Antibody Fv design against head decoration protein D

The target was bacteriophage lambda head decoration protein D, from Glycomyces.

Target sequence: MKLKLDVSDVTFMVSLAPVAKEYDGKHQTDKDGSLKWTTELIALGSSEDEGASVIKVVTTGEKPNLPKGQPVSVVDLEAVPWVSKQGTLGTAYRAAAINLAKAGK

Starting Fv, numbered sequentially along each chain: VH: QVKLVESGGGVVQPGRSLRLSCEASGFTSTIKGLHWVRQAPGKGLEWVAVIWLNRGIEYYADSVKGRFTISRDNSKNTVFMQMDSLRAEDTAVYYCHRRRIRNGEWIDYWGQGTLVTVSS VL: DIQMTQSPSTLSASVGDRVTITCRASQFIESRLAWYQQKPGKAPKLLIYKASTLASGVPSRFSGSGSETHFTLTISSLQPDDVATYYCQELFSLSKTFGQGTKVEIK

This is the structural model for those sequences.
């Protein structure tokens, strides 16, 4: 089950630049053969009661060009909750895109 | 009754230090994040710094980076801003600012401000 | 860092006039922009967030519009209580940059 997240109140900054998502040394793909990339983001809520989080977000396709320290927008962020056999809870994150701010005129 | 109160302002010579406090009361949970905003006399608002205490993430405006440091009193709901190597351009009213989101609505909390004057 | 430029710096108008204040960002910031009102000796008051959403208790004569890099605050019919300085602020980056302000006066 995927949960669609409203991030309109969240500020994102690149913590680590995109790297290939690998399993057992292999660059992972989606079912269409598109390459998967992982970008680590700092997520900062507008409500100070929520605090800050560090999340790893998976995108597919071309490697994003996202330098560390840059503010970004995150398109169609989804959370996928999971439970291990040991009962450990986790969350995987996916997005349609992660974009740098474009220079405006 | 949610309230923010700044204190610790005063008159100091350039190169000296001051420590500002922002005390929060009436909040039902511990402070996780807080901003400092300043305003020089007759001038506009300037964002100064933010801290998210749950992760120890601090971010400072370039104009104060390396000179100002935010910290917290472990025993109280108080955030401090240590201001070192003060300059004349640091003269301002300093506000602490907190934001909450309730039912999708933004609620801002501001203190009344504390005046810092840096002059020889 | 994102630069926020407001215009005009000072605006003088009559009661009942429609006034418009503009704010331009040096980078695309989506709709992550807030507007504040500040009266002398007082802390700022949030008027508008997410570019166009009115904060609770703000009169409906205030409205905000724009996205990406160009934003406006409009007062449809200026009232004496609206004499103040107005600031925009970007909420896209960590630096949370303010515009330099627009002072609104009555002729």
């Amino acid at each position: 089950m995927k949960l669609k997240l409203d991030v309109s109140d969240v500020t994102f900054m690149v913590s680590l630049a995109p790297v290939a998502k690998e399993y057992d040394g292999k660059h992972q793909t989606d079912k269409d053969g598109s390459l998967k990339w992982t970008t680590e983001l700092i997520a900062l809520g507008s409500s100070e009661d929520e605090g800050a989080s560090v999340i790893k977000v998976v995108t597919t396709g071309e490697k994003p060009n996202l330098p560390k320290g840059q503010p970004v927008s995150v398109v169609d962020l989804e959370a996928v909750p999971w439970v291990s056999k040991q009962g450990t809870l986790g969350t995987a994150y996916r997005a349609a895109a992660i974009n740098l701010a474009k220079a405006g005129k | 009754q949610v309230k923010l109160v700044e204190s610790g302002g005063g008159v100091v010579q350039p190169g000296r230090s001051l420590r500002l406090s922002c005390e929060a009361s009436g909040f039902t949970s511990t402070i996780k994040g807080l901003h400092w905003v300043r305003q020089a006399p007759g001038k506009g608002l300037e964002w100064v710094a933010v801290i998210w205490l749950n992760r120890g993430i601090e971010y400072y405006a370039d104009s104060v980076k390396g000179r100002f440091t935010i910290s917290r009193d472990n025993s109280k709901n108080t955030v401090f801003m240590q201001m070192d190597s003060l300059r004349a351009e640091d003269t301002a009213v300093y506000y602490c600012h907190r934001r909450r989101i309730r039912n999708g609505e933004w609620i801002d909390y501001w203190g009344q401000g504390t005046l810092v004057t840096v002059s020889s | 860092d994102i630069q926020m430029t407001q215009s005009p710096s000072t605006l003088s108008a009559s009661v009942g006039d429609r006034v418009t204040i503009t704010c331009r960002a040096s980078q695309f910031i989506e709709s992550r922009l807030a507007w504040y009102q500040q009266k002398p000796g007082k802390a700022p008051k949030l008027l508008i967030y997410k570019a166009s959403t009115l904060a609770s208790g703000v009169p409906s004569r205030f409205s905000g519009s724009g996205s990406e890099t160009h934003f406006t605050l409009t007062i449809s019919s200026l009232q004496p209580d609206d004499v103040a300085t107005y600031y925009c602020q970007e909420l896209f980056s960590l630096s949370k940059t303010f515009g330099q302000g627009t002072k609104v006066e009555i002729k």

However plausible they look, all structures and binding effects here were computed, not measured.

The first candidate carried heavy-chain G33D, at a glycine whose backbone hydrogen-bonded to that of target Glu48. The swap was predicted to make the antibody bind worse, so the starting design remained the incumbent. No reliable pose emerged, but a side chain may have been hard to fit so close to the target's acidic loop.

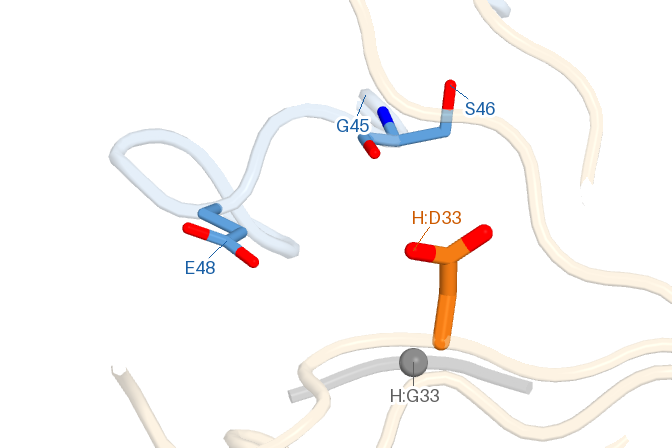
Heavy-chain G33D near target Gly45, Ser46 and Glu48, with the old residue gray, the new orange and the target's blue. Each close-up shows one of several predicted models, with close polar atoms joined by dashes; the text goes by what most predictions agree on, which may be fewer bonds.

Next, heavy-chain S29N was paired with light-chain F92L. The serine grazed target Asp49, while the phenylalanine lay against target Pro71, Val72, Ser73 and Ala101. Predicted binding deteriorated sharply, and the pair was dropped. The complex could not be modelled confidently; losing the ring seemed the likelier cause, though neither swap was isolated.

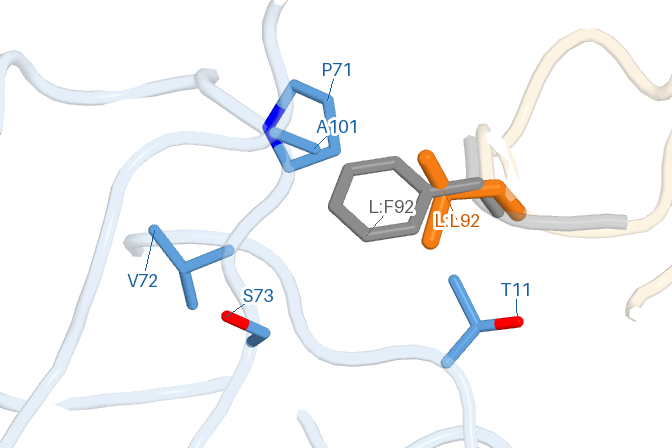
Light-chain F92L near target Pro71, Val72, Ser73 and Ala101.

Heavy-chain K32N and light-chain K50R replaced lysines that touched target Asp49 and target Ser8 and Asp9, respectively. This candidate was expected to grip about as tightly as the incumbent, which stayed. The asparagine still hydrogen-bonded to the Asp49 backbone and the arginine kept the Asp9 salt bridge, probably preserving what mattered.

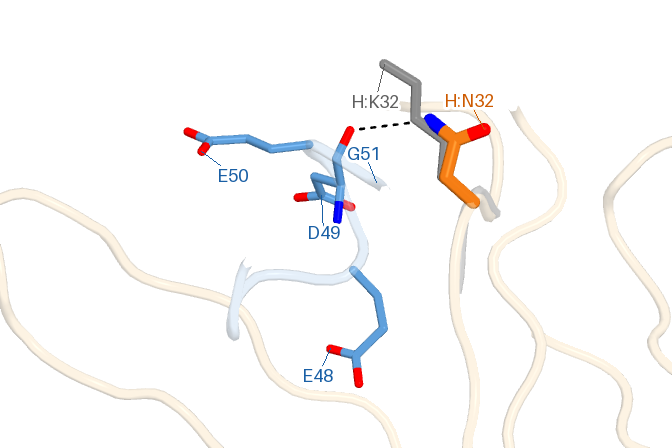
Heavy-chain K32N beside target Glu48 through Gly51.

Light-chain F92Q, alone, removed the ring from the target patch around Pro71. It greatly reduced computed affinity and was discarded. No dependable pose remained, suggesting that a flexible, polar side chain could not replace a broad aromatic face.

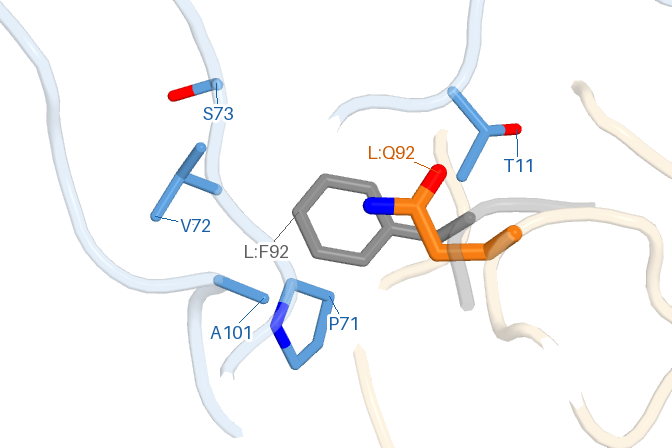
Light-chain F92Q near target Pro71, Val72, Ser73 and Ala101.

Heavy-chain L34I and W52R came together. The leucine brushed target Glu48, and the tryptophan covered target Leu44, Gly51 and Ala52. The antibody was predicted to bind better, and this candidate became the incumbent. The isoleucine made no lasting contact, while the arginine kept Leu44 and Ala52, reached Glu48 and hydrogen-bonded to the target Gly45 backbone. Positive charge plausibly suited the acidic loop, although the credit belonged to the pair.

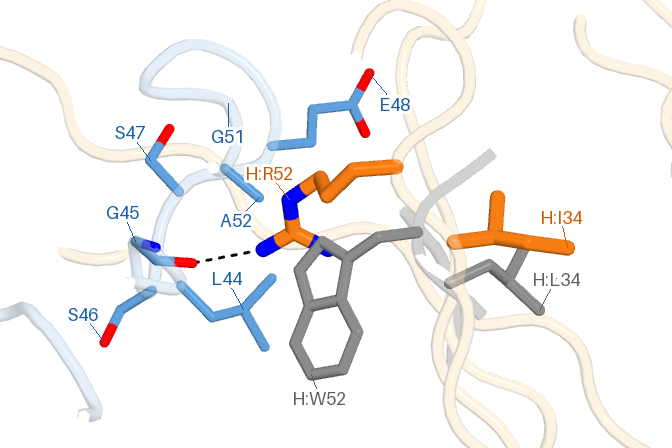
Heavy-chain W52R and L34I with target Leu44, Gly45, Glu48 and Ala52.

Heavy-chain I101P changed a residue that rested against target Asp9, Ser46 and Ser47 and hydrogen-bonded to Ser47 through its backbone. Modelled binding fell steeply, and the swap was rejected. The pose was uncertain, but proline lacks an amide hydrogen and may have broken that bond or bent CDR-H3.

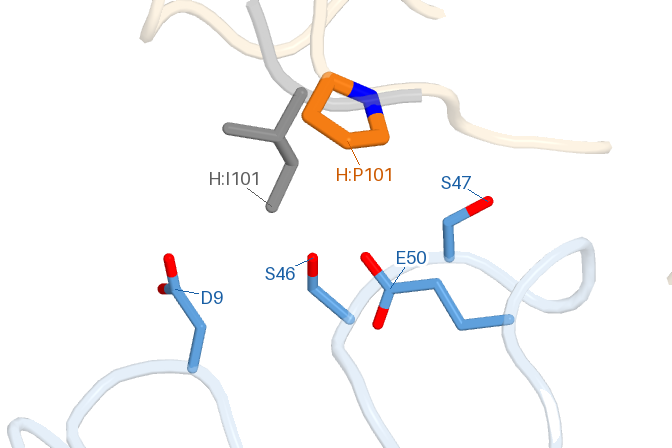
Heavy-chain I101P near target Asp9, Ser46 and Ser47.

Heavy-chain I101H put histidine at the same spot. Its predicted grip was about that of the incumbent, so isoleucine stayed. Histidine retained the Asp9 and Ser47 contacts and hydrogen-bonded to target Ser46, suggesting some freedom of side chain while the backbone bond survived.

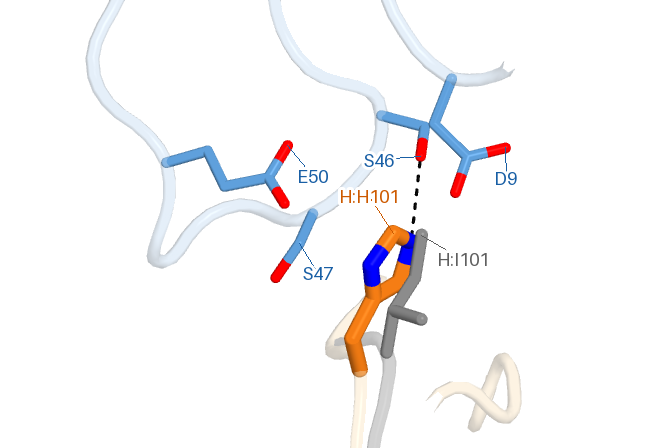
Heavy-chain I101H near target Asp9, Ser46 and Ser47.

Heavy-chain R99Y was combined with light-chain L94W. The arginine met target Ser46 and the Glu48 backbone; the leucine touched target Thr11, Met13 and Ile42. The swaps cut predicted affinity severely and were not kept. Either aromatic ring might have crowded the interface, but there was no trustworthy pose to tell.

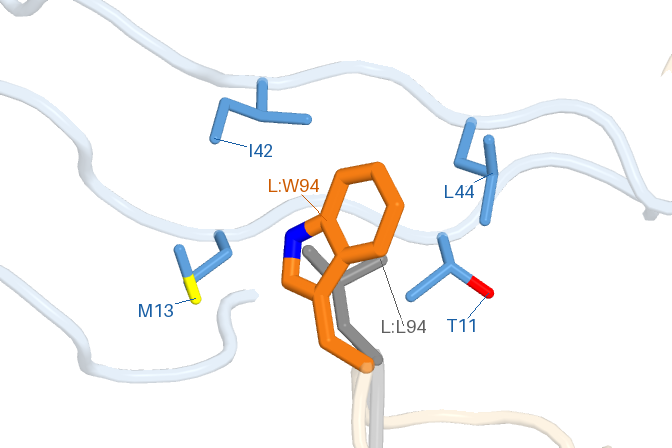
Light-chain L94W laid onto the earlier design's pose, near target Thr11, Met13, Ile42 and Leu44.

Heavy-chain I34M altered a residue with no persistent target contact. It made the antibody bind better in the prediction and was carried forward. Methionine only grazed target Glu48, but heavy-chain Gly33 regained its backbone bond to that residue, and heavy-chain Lys32 settled against target Asp49 and Glu50. Other contacts were lost, so an indirect benefit from repositioning CDR-H1 was only a tentative explanation.

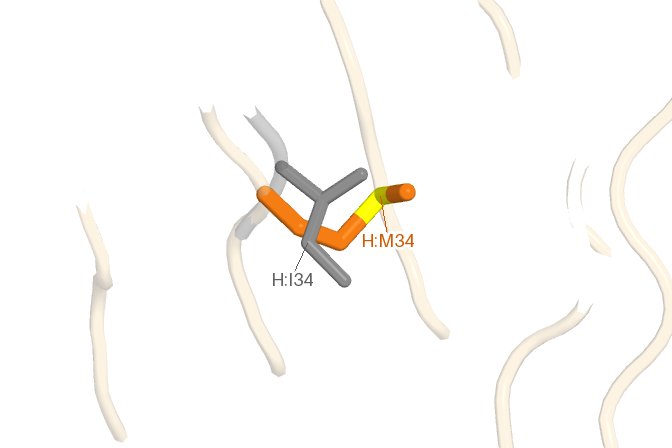
Heavy-chain I34M, with no target residue close enough to draw.

Heavy-chain R99Y then appeared with light-chain R32N. The heavy-chain arginine contacted target Ser46 and Glu48, and the light-chain one hydrogen-bonded to the backbone of target Val7, Ser8 and Val10. Computed binding deteriorated greatly, leaving the incumbent in place. No pose was convincing. Both candidates containing R99Y had fared badly, but the short asparagine could also have contributed.

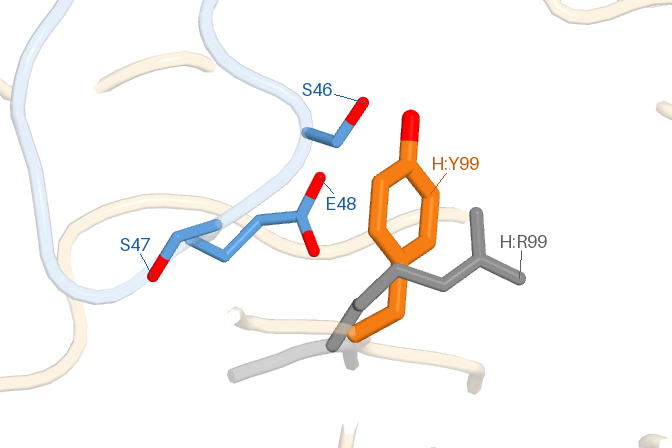
Heavy-chain R99Y laid onto the earlier design's pose, near target Ser46, Ser47 and Glu48.

Light-chain R32N was next joined by light-chain L91M, at a leucine whose backbone bonded to target Thr11. The candidate was expected to hold far more loosely than the incumbent and was set aside. Its placement was unresolved; asparagine may have been unable to reach the target backbone, though methionine's part was unknown.

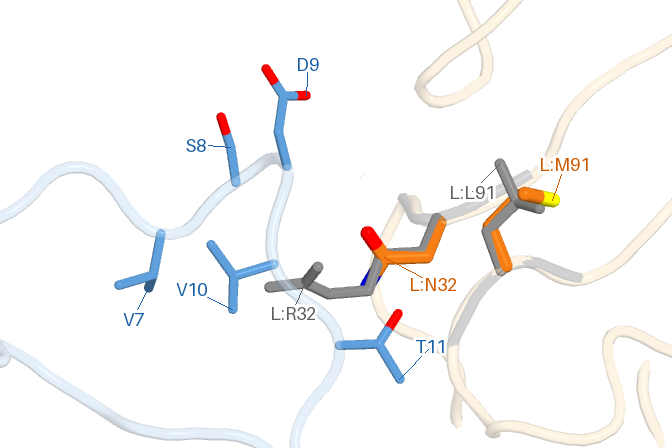
Light-chain R32N and L91M laid onto the earlier design's pose, beside target Val7 through Thr11.

Light-chain R32K changed that backbone-binding arginine alone. It enhanced predicted affinity and entered the incumbent. Lysine kept the hydrogen bonds to target Val7 and Val10 and leaned on Ser8, so it perhaps supplied the same charge with a better fit.

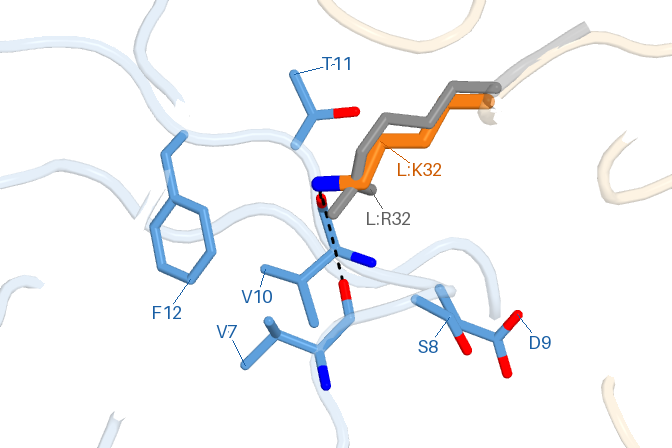
Light-chain R32K beside target Val7 through Phe12.

Light-chain K32I replaced the new lysine, alongside heavy-chain R55M at an arginine lying against target Ala52 and Val54. Together they made modelled binding much worse and were dropped. No credible pose was found. Isoleucine's side chain cannot donate hydrogen bonds, a possible reason that the paired swap left unproven.

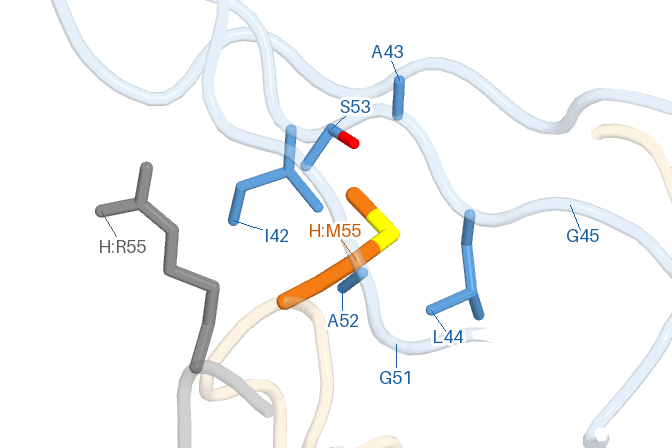
Heavy-chain R55M laid onto the earlier design's pose, near target Gly51, Ala52 and Ser53.

Heavy-chain R55Y and I101V changed that same arginine and the isoleucine touching target Asp9, Ser46 and Ser47. Predicted binding improved, and both were kept. Tyrosine spread over target Ala52, Ser53 and Val54, valine held Ser46 and Ser47, and heavy-chain Leu53 gained a backbone bond to Ala52. The ring may have seated CDR-H2 better, but valine's share could not be separated.

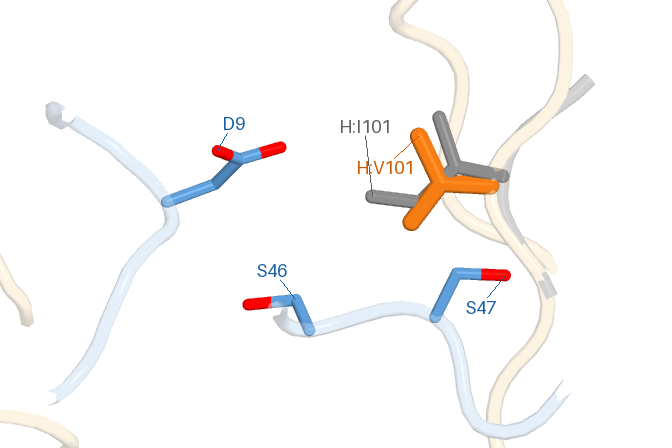
Heavy-chain I101V near target Asp9, Ser46 and Ser47.

Heavy-chain Y55G took the ring away from target Ala52 through Val54. The expected grip was looser than the incumbent's, so tyrosine stayed. Glycine made no stable contact, and heavy-chain Asn54 lost its bond to the Ala52 backbone, suggesting that a large side chain steadied this loop.

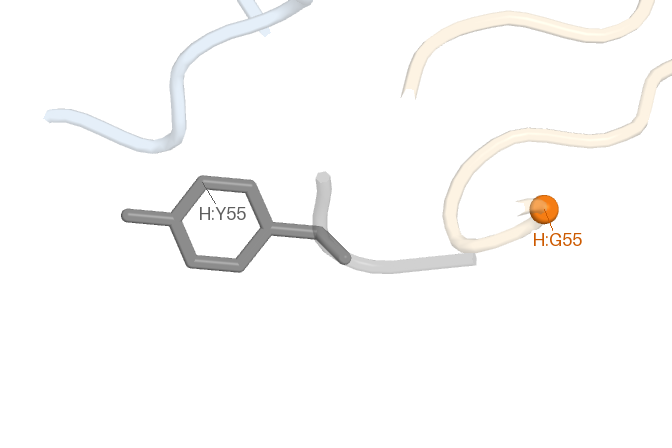
Heavy-chain Y55G, with the old binder laid onto the new pose and no target residue close enough to draw.

Heavy-chain G33P replaced a glycine that by then only brushed target Glu48. It reduced computed affinity sharply and was rejected. Proline touched target Leu44, but heavy-chain His35 lost its hydrogen bond to Glu48, and heavy-chain Lys32 left target Asp49 and Glu50. As with aspartate, there seemed to be little room for more than glycine.

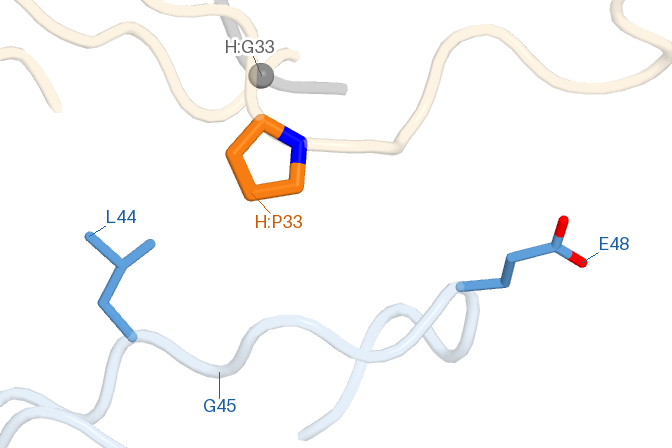
Heavy-chain G33P near target Leu44, Gly45 and Glu48.

Heavy-chain L53G altered a residue bonded backbone to backbone with target Ala52. The antibody was predicted to bind far worse, and the incumbent stood. The glycine bonded to target Glu48 instead, while heavy-chain Arg52 came away from target Gly51 and Ala52. Added flexibility may have let the loops shift against each other.

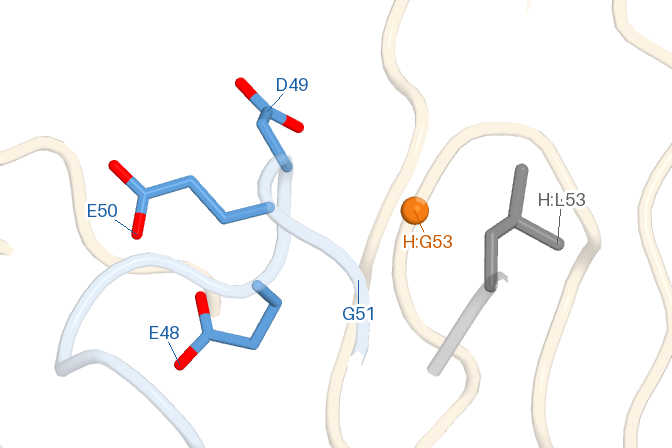
Heavy-chain L53G beside target Glu48 through Gly51.

Heavy-chain W106G and light-chain E30L replaced a tryptophan resting on target Asp9 and Ser46 and a glutamate touching target Ser73. Modelled binding deteriorated drastically, and neither was kept. Without a reliable pose, a cavity left by the tryptophan was only a guess at the cause.

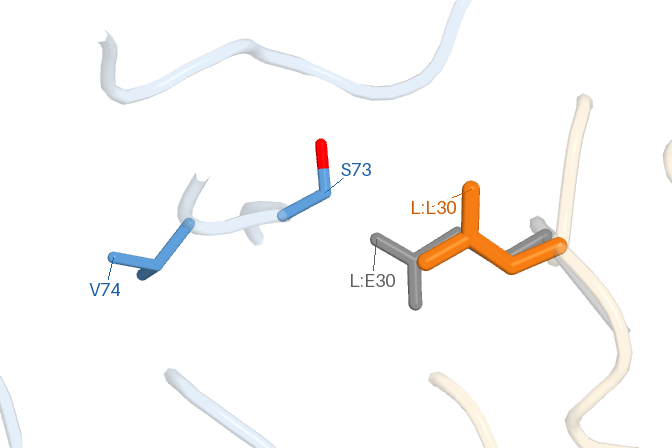
Light-chain E30L near target Ser73 and Val74.

The best design carried heavy-chain L34M, W52R, R55Y and I101V with light-chain R32K. Its interface was confidently modelled, and it was predicted to bind far better than the start.

Final sequence: VH: QVKLVESGGGVVQPGRSLRLSCEASGFTSTIKGMHWVRQAPGKGLEWVAVIRLNYGIEYYADSVKGRFTISRDNSKNTVFMQMDSLRAEDTAVYYCHRRRVRNGEWIDYWGQGTLVTVSS VL: DIQMTQSPSTLSASVGDRVTITCRASQFIESKLAWYQQKPGKAPKLLIYKASTLASGVPSRFSGSGSETHFTLTISSLQPDDVATYYCQELFSLSKTFGQGTKVEIK

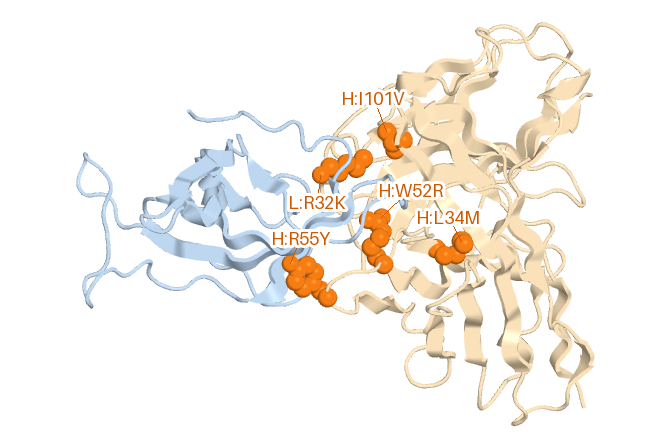
The final complex, with the target pale blue, the binder pale orange and side chains that differ from the start as orange spheres.

Overall, the predictions favored surrounding target Glu48 and Asp49 with positive charge and hydrogen bonds, supplied by heavy-chain Lys32, His35, Arg52 and Arg98 through Arg100. In the heavy chain they also favored glycine at 33, methionine at 34, leucine over glycine at 53, and a large side chain such as tyrosine at 55, against target Ala52 through Val54. Heavy-chain position 101 accepted isoleucine, histidine or valine, each keeping the backbone bond to target Ser47. In the light chain, they favored a long, positive side chain at 32, preferably lysine, for the backbone of target Val7 and Val10, and phenylalanine at 92 for the patch around target Pro71.

They argued against aspartate or proline at heavy-chain 33, proline at heavy-chain 101, glycine at heavy-chain 53 or 55, and glutamine at light-chain 92. Heavy-chain Arg99 and Trp106 and light-chain Leu94 also looked worth keeping, although they were only ever changed alongside another swap.